# A minibinder against a bacterial transcriptional repressor

The binder covers an exposed strand near the C-terminus of the target, a bacterial transcriptional repressor, together with the short helices and loops beside it. The binder's first strand pairs with the target's strand through backbone hydrogen bonds, and its helix lies over the neighbouring surface.

Target sequence: MQKINVEESMDSFYQKCADHNLKVTPQRVFIYQELLKATDHPSIDDVFNRVRNQLPNISFDTVYRTALSLADLGIIDIIESGGPKRFDANISLHHHFHCLKCQKIIDFDCEYYDQITVPKELQSRFKIFNQRVVLEGLCADCDKS

Starting binder: RSVRIYIYIRIEPKDDDDDAELVLRDAKASLERRLRARIARLRAARGDGDFPGPEVKVRIIRR

Here is the predicted structure of the unmutated complex.
């Protein structure tokens, strides 16, 4: 599993905001930094609770709309695994295992899945933001019971 | 053991297109076929080829 380099990620964040004319505010910086720190693929409720430790007056809607804006720009990814939206600051190519019992999401790499190409018909007619393989099952801990 | 394997693709139409649903349906079938092929290769490498394969689906998420 790749570790996120915080300095490189912040540089990329500033560059992508500049490229897309997104004003860099203290609120947006704090929200992105909380997403970078997270290793547990937090939900929007998780992100909100963590951000308000430093920004106690921030509204839930502000955090939610900021996270969606960052996802629209490709700065973070949204994980849609059948439950509430969860967020992933790791935008490099990787895949997920989702435990249906404990709800843990585990990052993994697999060259065989990396080689699945997006059909040309989709590329010509649609803007493709990401493609990911998701395995759903029971993790080792949950499978033992 | 029941394992489900999905491909998630996040997309946005470039233009309004009367054929969009047909293109999406064909793309789902193609991606399902490609995913099944990769799963079969992984299972053969592990010696699991005689067991039932996992459920495979493609989920396309529009913005």
């Amino acid at each position: 599993m790749q570790k996120i380099n915080v300095e490189e990620s912040m540089d990329s964040f500033y560059q992508k905001c500049a490229d897309h004319n997104l004003k860099v505010t203290p609120q947006r910086v704090f929200i992105y930094q909380e997403l970078l720190k997270a290793t547990d693929h937090p939900s929007i409720d998780d992100v909100f609770n963590r951000v308000r430790n430093q920004l106690p007056n921030i509204s839930f809607d502000t955090v939610y709309r900021t996270a969606l804006s960052l996802a629209d720009l490709g700065i973070i990814d949204i994980i849609e695994s059948g439950g509430p939206k969860r967020f992933d600051a790791n935008i490099s190519l990787h895949h997920h295992f989702h435990c249906l019992k404990c709800q843990k999401i585990i990052d993994f790499d697999c060259e065989y899945y990396d080689q699945i190409t997006v059909p040309k018909e989709l590329q010509s007619r649609f803007k493709i933001f990401n493609q990911r393989v998701v395995l759903e099952g029971l993790c080792a801990d949950c499978d033992k019971s | 053991r029941s394992v489900r394997i999905y491909i998630y693709i996040r997309i946005e139409p470039k233009d309004d297109d009367d054929d969009a649903e047909l293109v999406l349906r064909d793309a789902k079938a193609s991606l399902e076929r490609r995913l099944r092929a990769r799963i079969a290769r992984l299972r053969a490498a592990r010696g699991d080829g005689d067991f039932p394969g996992p459920e495979v689906k493609v989920r396309i998420i529009r913005r």

Nothing here is measured: the structures are models, and every effect on binding is a computational judgement of the modelled interface. Each trial makes several replacements in the parent, the best design up to that point. Residues numbered 1 to 63 are the binder's, and all higher numbers are the target's.

## Trial 1: I7L, D17N

Predicted binding with I7L and D17N improves greatly. In the binder's first strand, Ile7 packs against the target's Ile116 and Gln131, whereas Leu7 only grazes these residues, Arg132 and Val133. In the following loop, Asn17 gives up the salt bridge that Asp17 makes with the target's Arg125. Both positions make lighter contact than before, so the contacts do not explain the gain. This design becomes the parent.

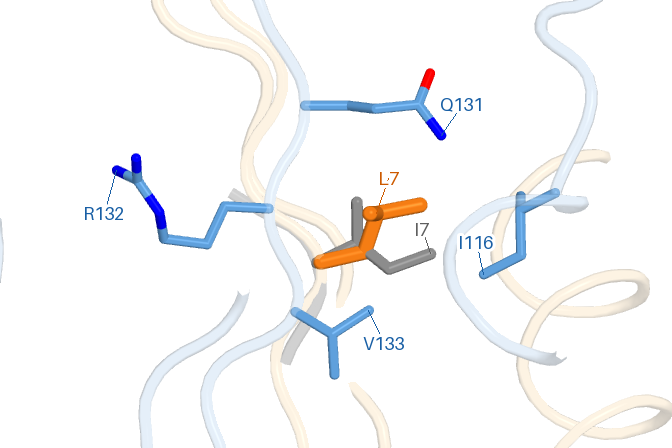
I7L near the target's Ile116, Gln131, Arg132 and Val133, with the old side chain gray, the new one orange and target residues blue. Dashes in these pictures mark polar contacts in a single prediction; a bond that most other predictions lack is treated as absent in the text.

## Trial 2: V3P, D19Y, R34Q

The computational call for V3P, D19Y and R34Q is no appreciable change. On the binder's helix, Gln34 keeps the hydrogen bond that Arg34 makes to the target's Thr117 backbone, loses the one to its side chain, and packs against Ile116 and Thr117 instead of Pro119. Positions 3 and 19 stay at the fringe of the interface, which may be why they tolerate such different residues. The parent is kept.

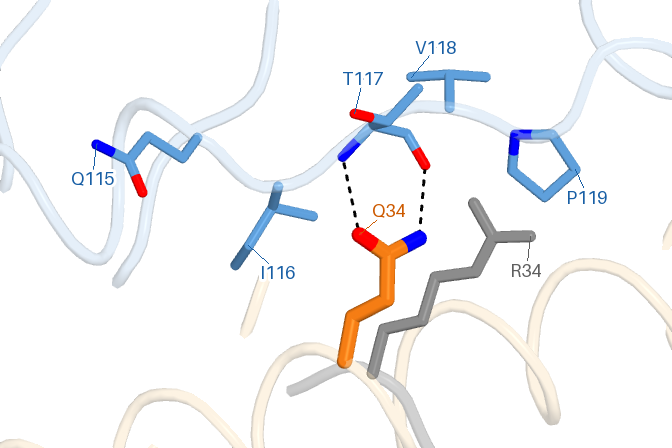
R34Q beside the target's Ile116, Thr117 and Pro119.

## Trial 3: E12V, K14F, V23Y

For the variant with E12V, K14F and V23Y, predicted affinity falls sharply relative to the parent. Val12 keeps the strand contacts of Glu12. In the binder's loop, Phe14 cannot reproduce the hydrogen bond from Lys14 to the target's Gln123 backbone. On the helix, Tyr23 gains a hydrogen bond to Arg125 but loses the packing of Val23 against Glu121. Either lost contact could contribute, and the variant is dropped.

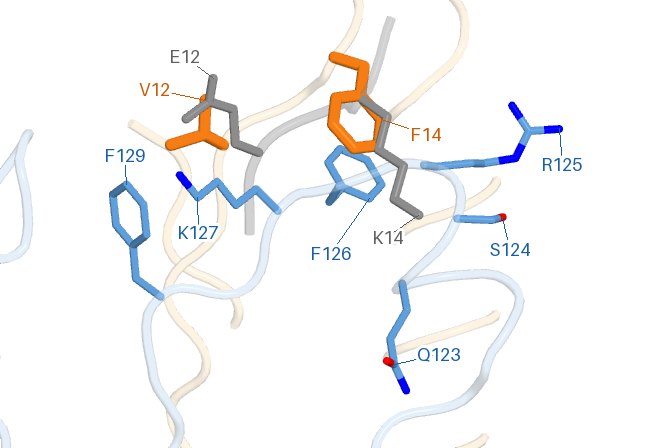
K14F and E12V along the target's Gln123 to Lys127 and Phe129.

## Trial 4: L7M, I9P, R38E, L42Q

In the mutant carrying L7M, I9P, R38E and L42Q, modelled binding is greatly diminished. Met7 packs against the target's Ile116 and Gln131, but Pro9 largely loses the contact of Ile9 with Gln131. Proline also lacks a backbone NH and tends to distort a strand. On the helix, Glu38 loses the hydrogen bond from Arg38 to Gln115, and polar Gln42 only brushes Tyr112 and Tyr113, where Leu42 packs. With both strand and helix affected, no single cause stands out. The parent stays.

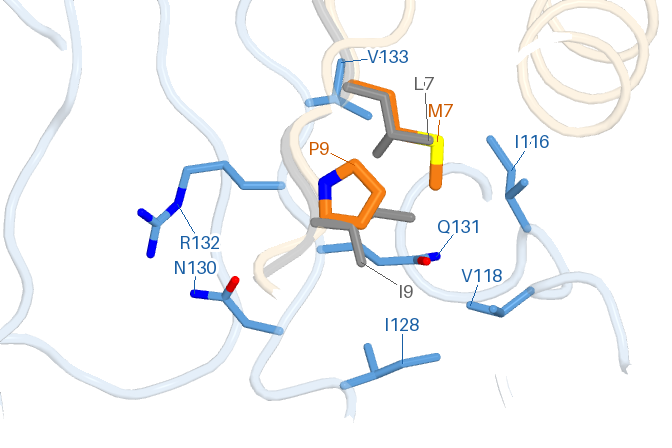
L7M and I9P facing the target's Ile116, Val118, Ile128 and Asn130 to Val133.

## Trial 5: R1M, K14R, R38E

Predicted binding with R1M, K14R and R38E worsens. At the binder's N-terminus, Met1 trades a salt bridge with the target's Asp143 for packing against Leu138. Arg14 keeps the hydrogen bond to the Gln123 backbone and adds one to that of Phe126. Glu38 again loses the bond to Gln115, and the binder's Arg34 loosens its hold on Thr117 and Pro119. Weaker helix contact is a plausible cause, and the replacements are discarded.

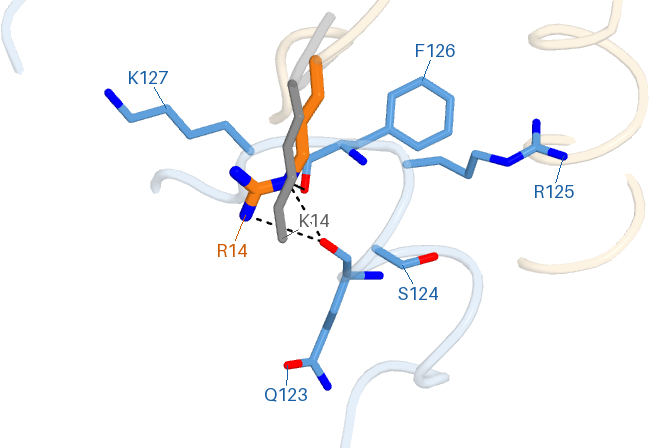
K14R beside the target's Gln123, Arg125, Phe126 and Lys127.

## Trial 6: K14F, A27S, L42N

The computed call for K14F, A27S and L42N is a large loss. Phe14 again forfeits the hydrogen bond to the target's Gln123. Ser27 keeps the contact of Ala27 with Leu122 but brings a hydroxyl to a hydrophobic neighbour. Asn42 loses Tyr113 and hardly reaches Tyr112. Making the binder's helix face more polar may be costly, although that effect cannot be separated from K14F. The parent is unchanged.

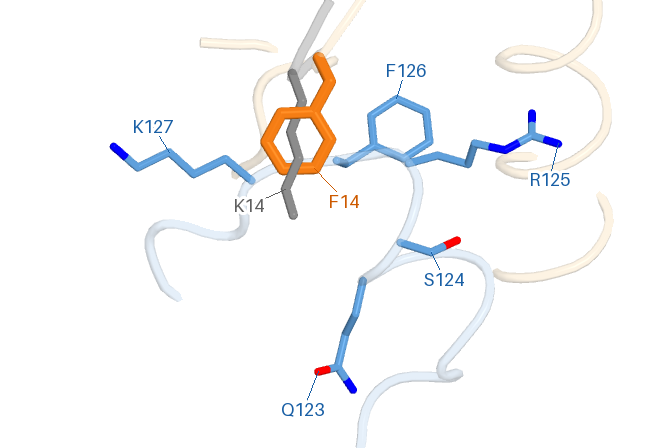
K14F against the target's Gln123 to Lys127.

## Trial 7: R41S, L42A

For the R41S and L42A variant, expected affinity stays about level. Both smaller side chains pack against the target's Tyr112, which Arg41 only grazes. Positions 42 and 35 lose Tyr113, but the binder's Ile39 picks it up and Ala45 reaches Tyr112. The helix seems able to compensate for lost bulk at this end, so leucine is not essential at 42. The parent is retained.

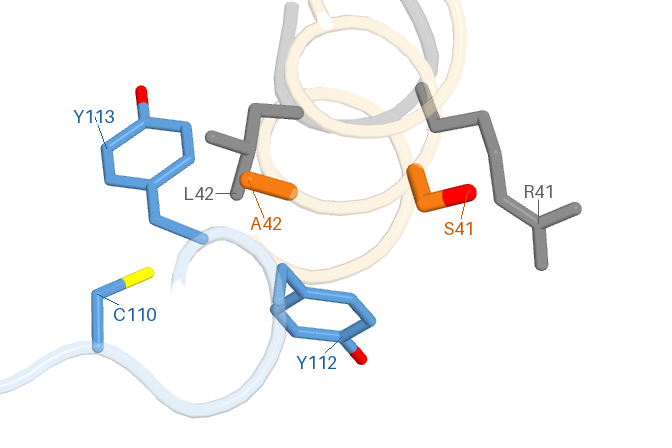
L42A and R41S near the target's Cys110, Tyr112 and Tyr113.

## Trial 8: V3I, I11V, P13A, I61L

With V3I, I11V, P13A and I61L, the mutant's predicted binding is enhanced. Ile3 remains marginal. Val11 and Ala13 both keep their packing against the target's Phe126, though Val11 loses Ile128 in this model. On the binder's second strand, Leu61 sits more firmly against Glu80 than Ile61 does, and the unchanged Val23 now reaches Phe126. Removing a proline may relax the end of the paired strand, but no replacement is tested alone. All four pass into the new parent.

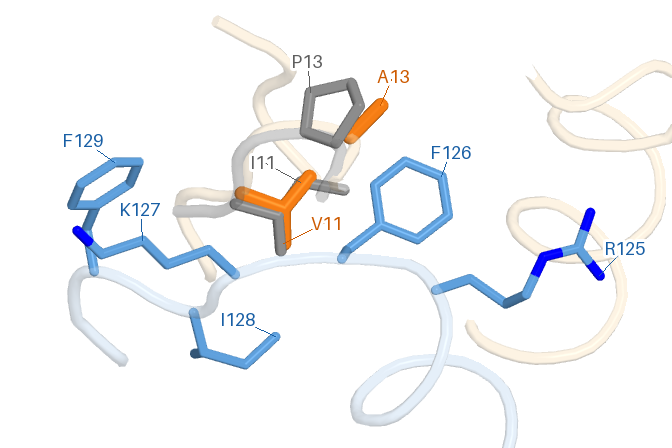
I11V and P13A beside the target's Phe126, Lys127 and Ile128.

## Trial 9: A13R, L24I, R38E, L61R

Modelled binding with A13R, L24I, R38E and L61R worsens greatly. Arg13 and Ile24 still touch the target's Phe126, while Arg61 loses Glu80 despite their opposite charges. Glu38 retains only Tyr112, giving up the packing of Arg38 against Gln115 and Ile116 and its hydrogen bond to Gln115. This is the third predicted loss involving R38E, always alongside other replacements. The shorter, acidic side chain probably suits this stretch poorly. The parent stays.

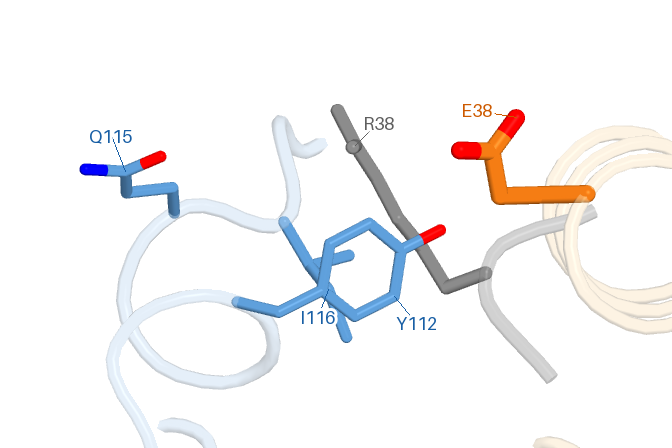
R38E opposite the target's Tyr112, Gln115 and Ile116.

## Trial 10: R4I, I9N, D19R, S30D

The computational call for R4I, I9N, D19R and S30D is a large loss. Ile4 keeps its backbone pairing with the target's Glu136 but loses the salt bridge that Arg4 makes in this parent. Arg19 replaces the salt bridge from Asp19 to Arg125 with a close approach of like charges. Asn9 gains a hydrogen bond to Gln131 but puts a polar group near Val118 and Ile128, while Asp30 packs against Pro119. Poorer charge matching and the polar residue at 9 could both matter. None of these is kept.

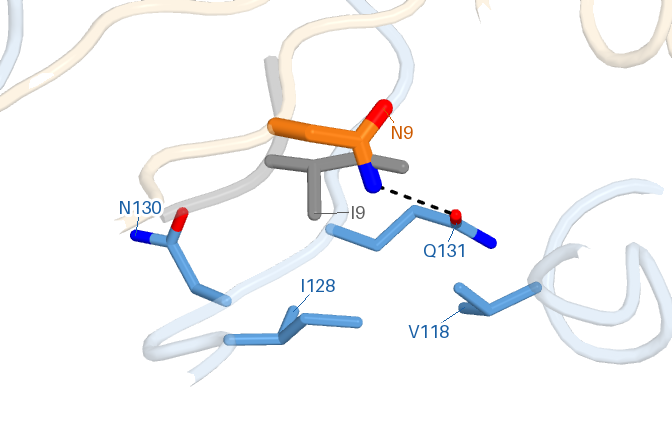
I9N among the target's Val118, Ile128, Asn130 and Gln131.

## Trial 11: R1Q, N17M, R34Q

For the variant with R1Q, N17M and R34Q, predicted affinity rises. Gln1 leaves the target's Asp143 to pack against Leu138 and hydrogen-bond to its backbone. Met17 gives up the hydrogen bond from Asn17 to Arg125, but its flexible, nonpolar side chain packs against both Arg125 and Phe126. Gln34 lies against Ile116 and Thr117, as in trial 2. That trial brought no gain, hinting that positions 1 and 17 contribute here. This design becomes the parent.

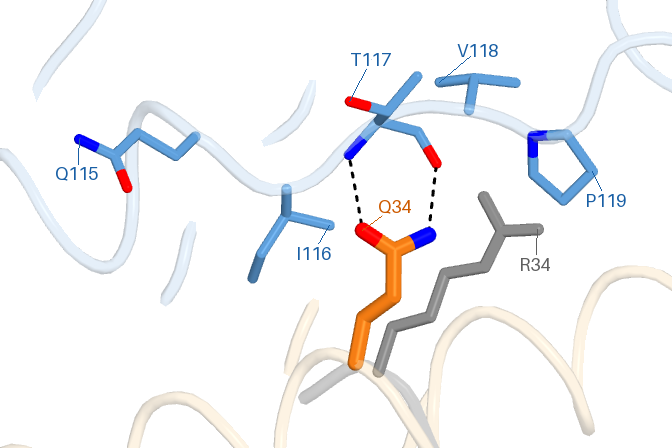
R34Q alongside the target's Gln115 to Pro119.

## Trial 12: S30W, R41S

In the S30W and R41S mutant, computed binding is diminished. Trp30 packs against the target's Pro119, which Ser30 only skims, and position 41 stays marginal. Elsewhere, the binder's Leu7, Arg10 and Val23 lose their packing against Ile116, Phe129 and Leu122, respectively. Since R41S is tolerated in trial 7, the bulky tryptophan is the likelier cause, perhaps by shifting the helix. The parent is kept.

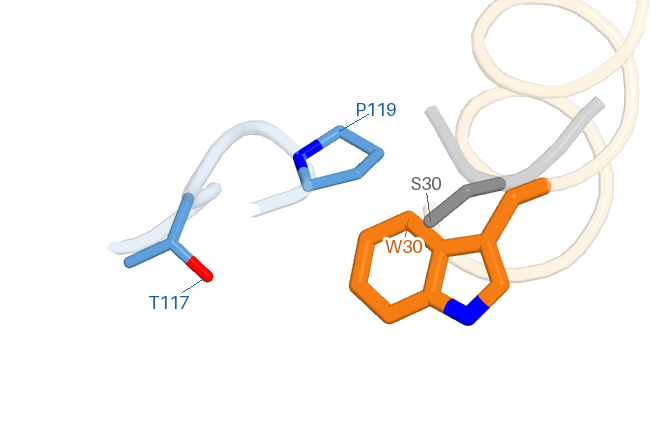
S30W near the target's Thr117 and Pro119.

## Trial 13: I5K, I9V, D19N, A27E

Predicted binding with I5K, I9V, D19N and A27E worsens greatly. The model cannot place this binder reliably, so only the parent's contacts offer clues. Ile5 and Ala27 pack against the target's Leu135 and Leu122, where charged side chains would probably be unwelcome. Val9 offers less bulk toward Gln131, and Asn19 lacks the charge for a salt bridge with Arg125. The variant is dropped.

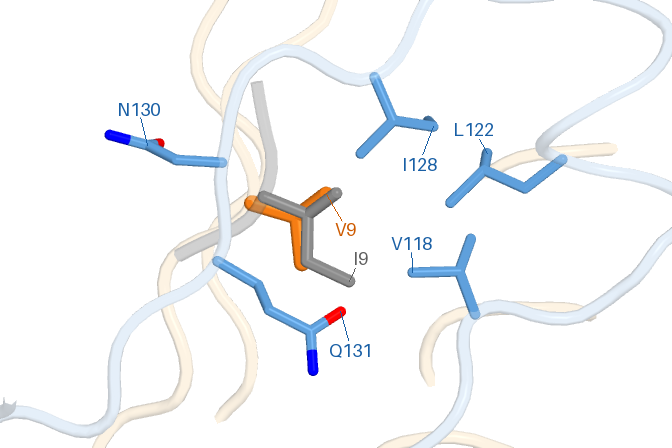
I9V with the target's Val118, Leu122, Ile128, Asn130 and Gln131.

## Trial 14: I3M, Y8W

The computed call for I3M and Y8W is a loss. Met3 packs more closely against the target's Leu135 than Ile3 does. Trp8 keeps the backbone pairing of Tyr8 with Arg132 and its packing against Val134, and also reaches Glu80. However, the binder's Gln1 loses its hold on Leu138. The larger side chains may gain local contact at the expense of the N-terminus. The parent stays.

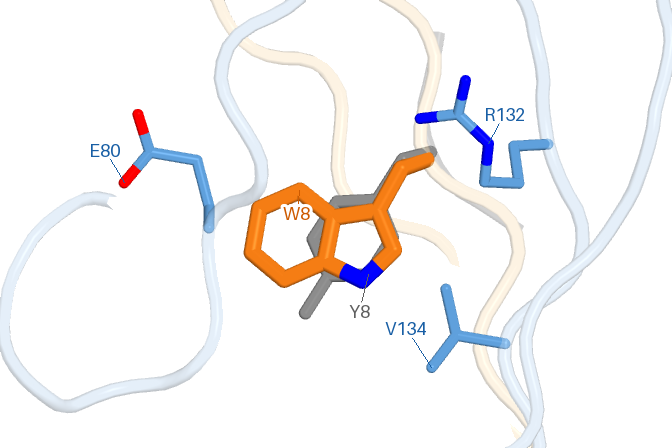
Y8W beside the target's Glu80, Arg132 and Val134.

## Trial 15: Q1N, Y6N, I9L, E12K

For the variant with Q1N, Y6N, I9L and E12K, expected affinity stays roughly level. The shorter Asn1 loses the hydrogen bond to the target's Leu138. Asn6 hydrogen-bonds to Glu136 where Tyr6 packs against it, and Lys12 keeps the contacts of Glu12. Leu9 reaches Val118 and Ile128 as well as Gln131, suggesting that a hydrophobic side chain of this size suits the site. Gains and losses may cancel, and the parent is retained.

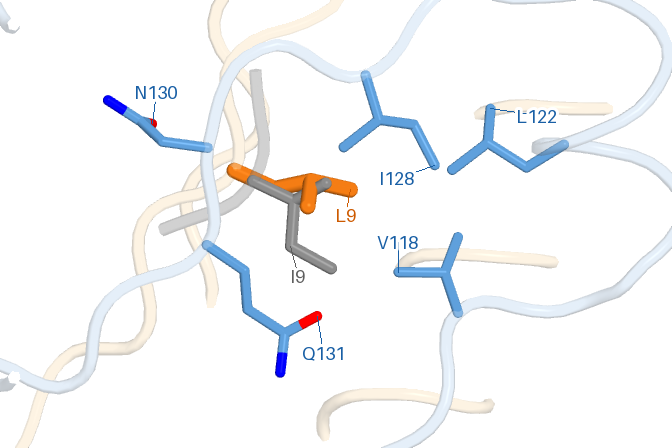
I9L facing the target's Val118, Ile128 and Gln131.

## Trial 16: S2E, E12R, L42F

With S2E, E12R and L42F, the mutant's modelled binding is diminished. Position 2 remains peripheral. Arg12 forms a salt bridge with the target's Asp72, but the binder's Arg63 stops packing against that residue and Arg10 stops packing against Phe129. Phe42 touches only Tyr112, whereas Leu42 also reaches Cys110 and Tyr113. Crowded arginines or a poorly fitting ring could outweigh the new salt bridge. The replacements are discarded.

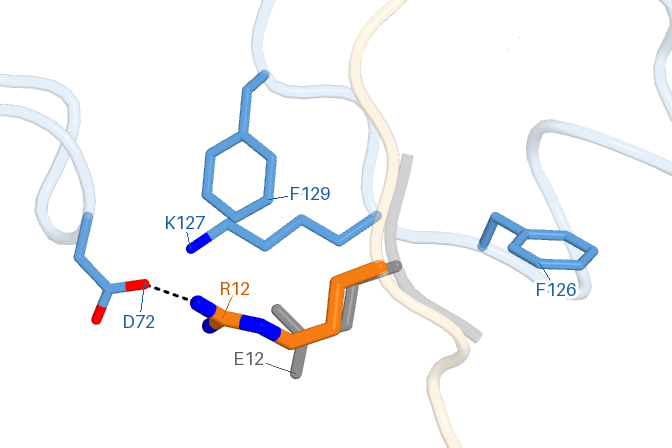
E12R near the target's Asp72, Lys127 and Phe129.

## Trial 17: K14Y, M17P, L31Y

Predicted binding with K14Y, M17P and L31Y holds about steady. Tyr14 loses the hydrogen bond to the target's Gln123, and Pro17 gives up most of the packing that Met17 provides. On the helix, Tyr31 extends beyond the Pro119 contact of Leu31 to Ile116, Val118 and Leu122, and hydrogen-bonds to Gln131. This may offset the weaker loop, and it shows that a design can tolerate an aromatic residue at 14. The parent stays.

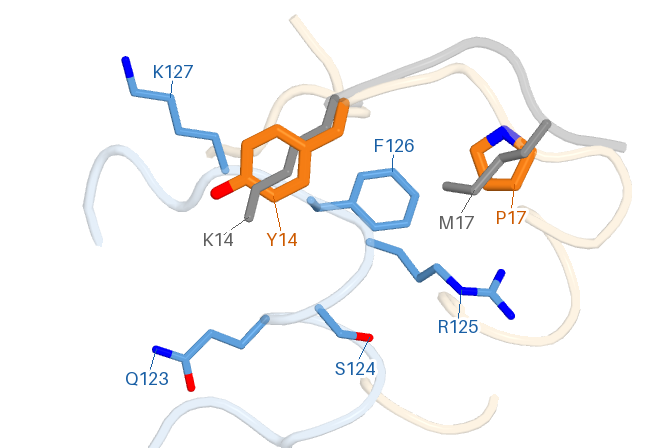
K14Y and M17P beside the target's Gln123 to Lys127.

## The resulting design

The best design is that of trial 11, which differs from the start by R1Q, V3I, I7L, I11V, P13A, D17M, R34Q and I61L. Its predicted binding is far better than that of the starting binder, and its interface is modelled with confidence.

Final binder: QSIRIYLYIRVEAKDDMDDAELVLRDAKASLERQLRARIARLRAARGDGDFPGPEVKVRILRR

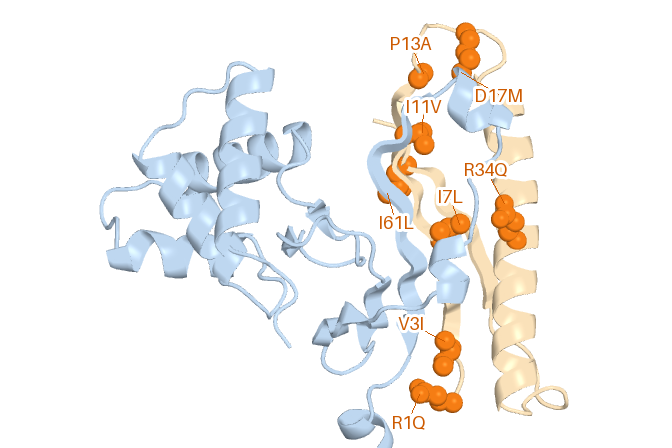
The final complex, with the target pale blue, the binder pale orange and the side chains that differ from the start as orange spheres.

## What this target wants from a binder

The predictions favor an unbroken strand, with binder positions 4, 6, 8, 10, 12 and 14 pairing with the target's backbone from Glu136 back to Arg125. Between them, hydrophobic residues fit: Ile5 against Leu135, Leu7 against Ile116, and isoleucine or leucine at 9 against Gln131.

The target's Phe126 gathers the binder's Val11, Ala13, Met17, Val23 and Leu24. Nearby, lysine at 14 donates a hydrogen bond to Gln123, and aspartate at 19 complements Arg125. Along the helix, the models favor a small nonpolar residue at 27, hydrophobic residues at 31 and 35, glutamine or arginine at 34, arginine at 38, and leucine or alanine at 42. At the ends, Gln1 holds Leu138, Leu61 packs against Glu80 and Arg63 pairs with Asp72.

Because replacements are always tested in groups, the warnings are inferences. The predictions argue against proline or asparagine at 9, glutamate at 38, arginine at 19, charges at 5 and 27, polar amides at 42, and tryptophan at 8 or 30. They also suggest caution with any new contact that displaces established ones.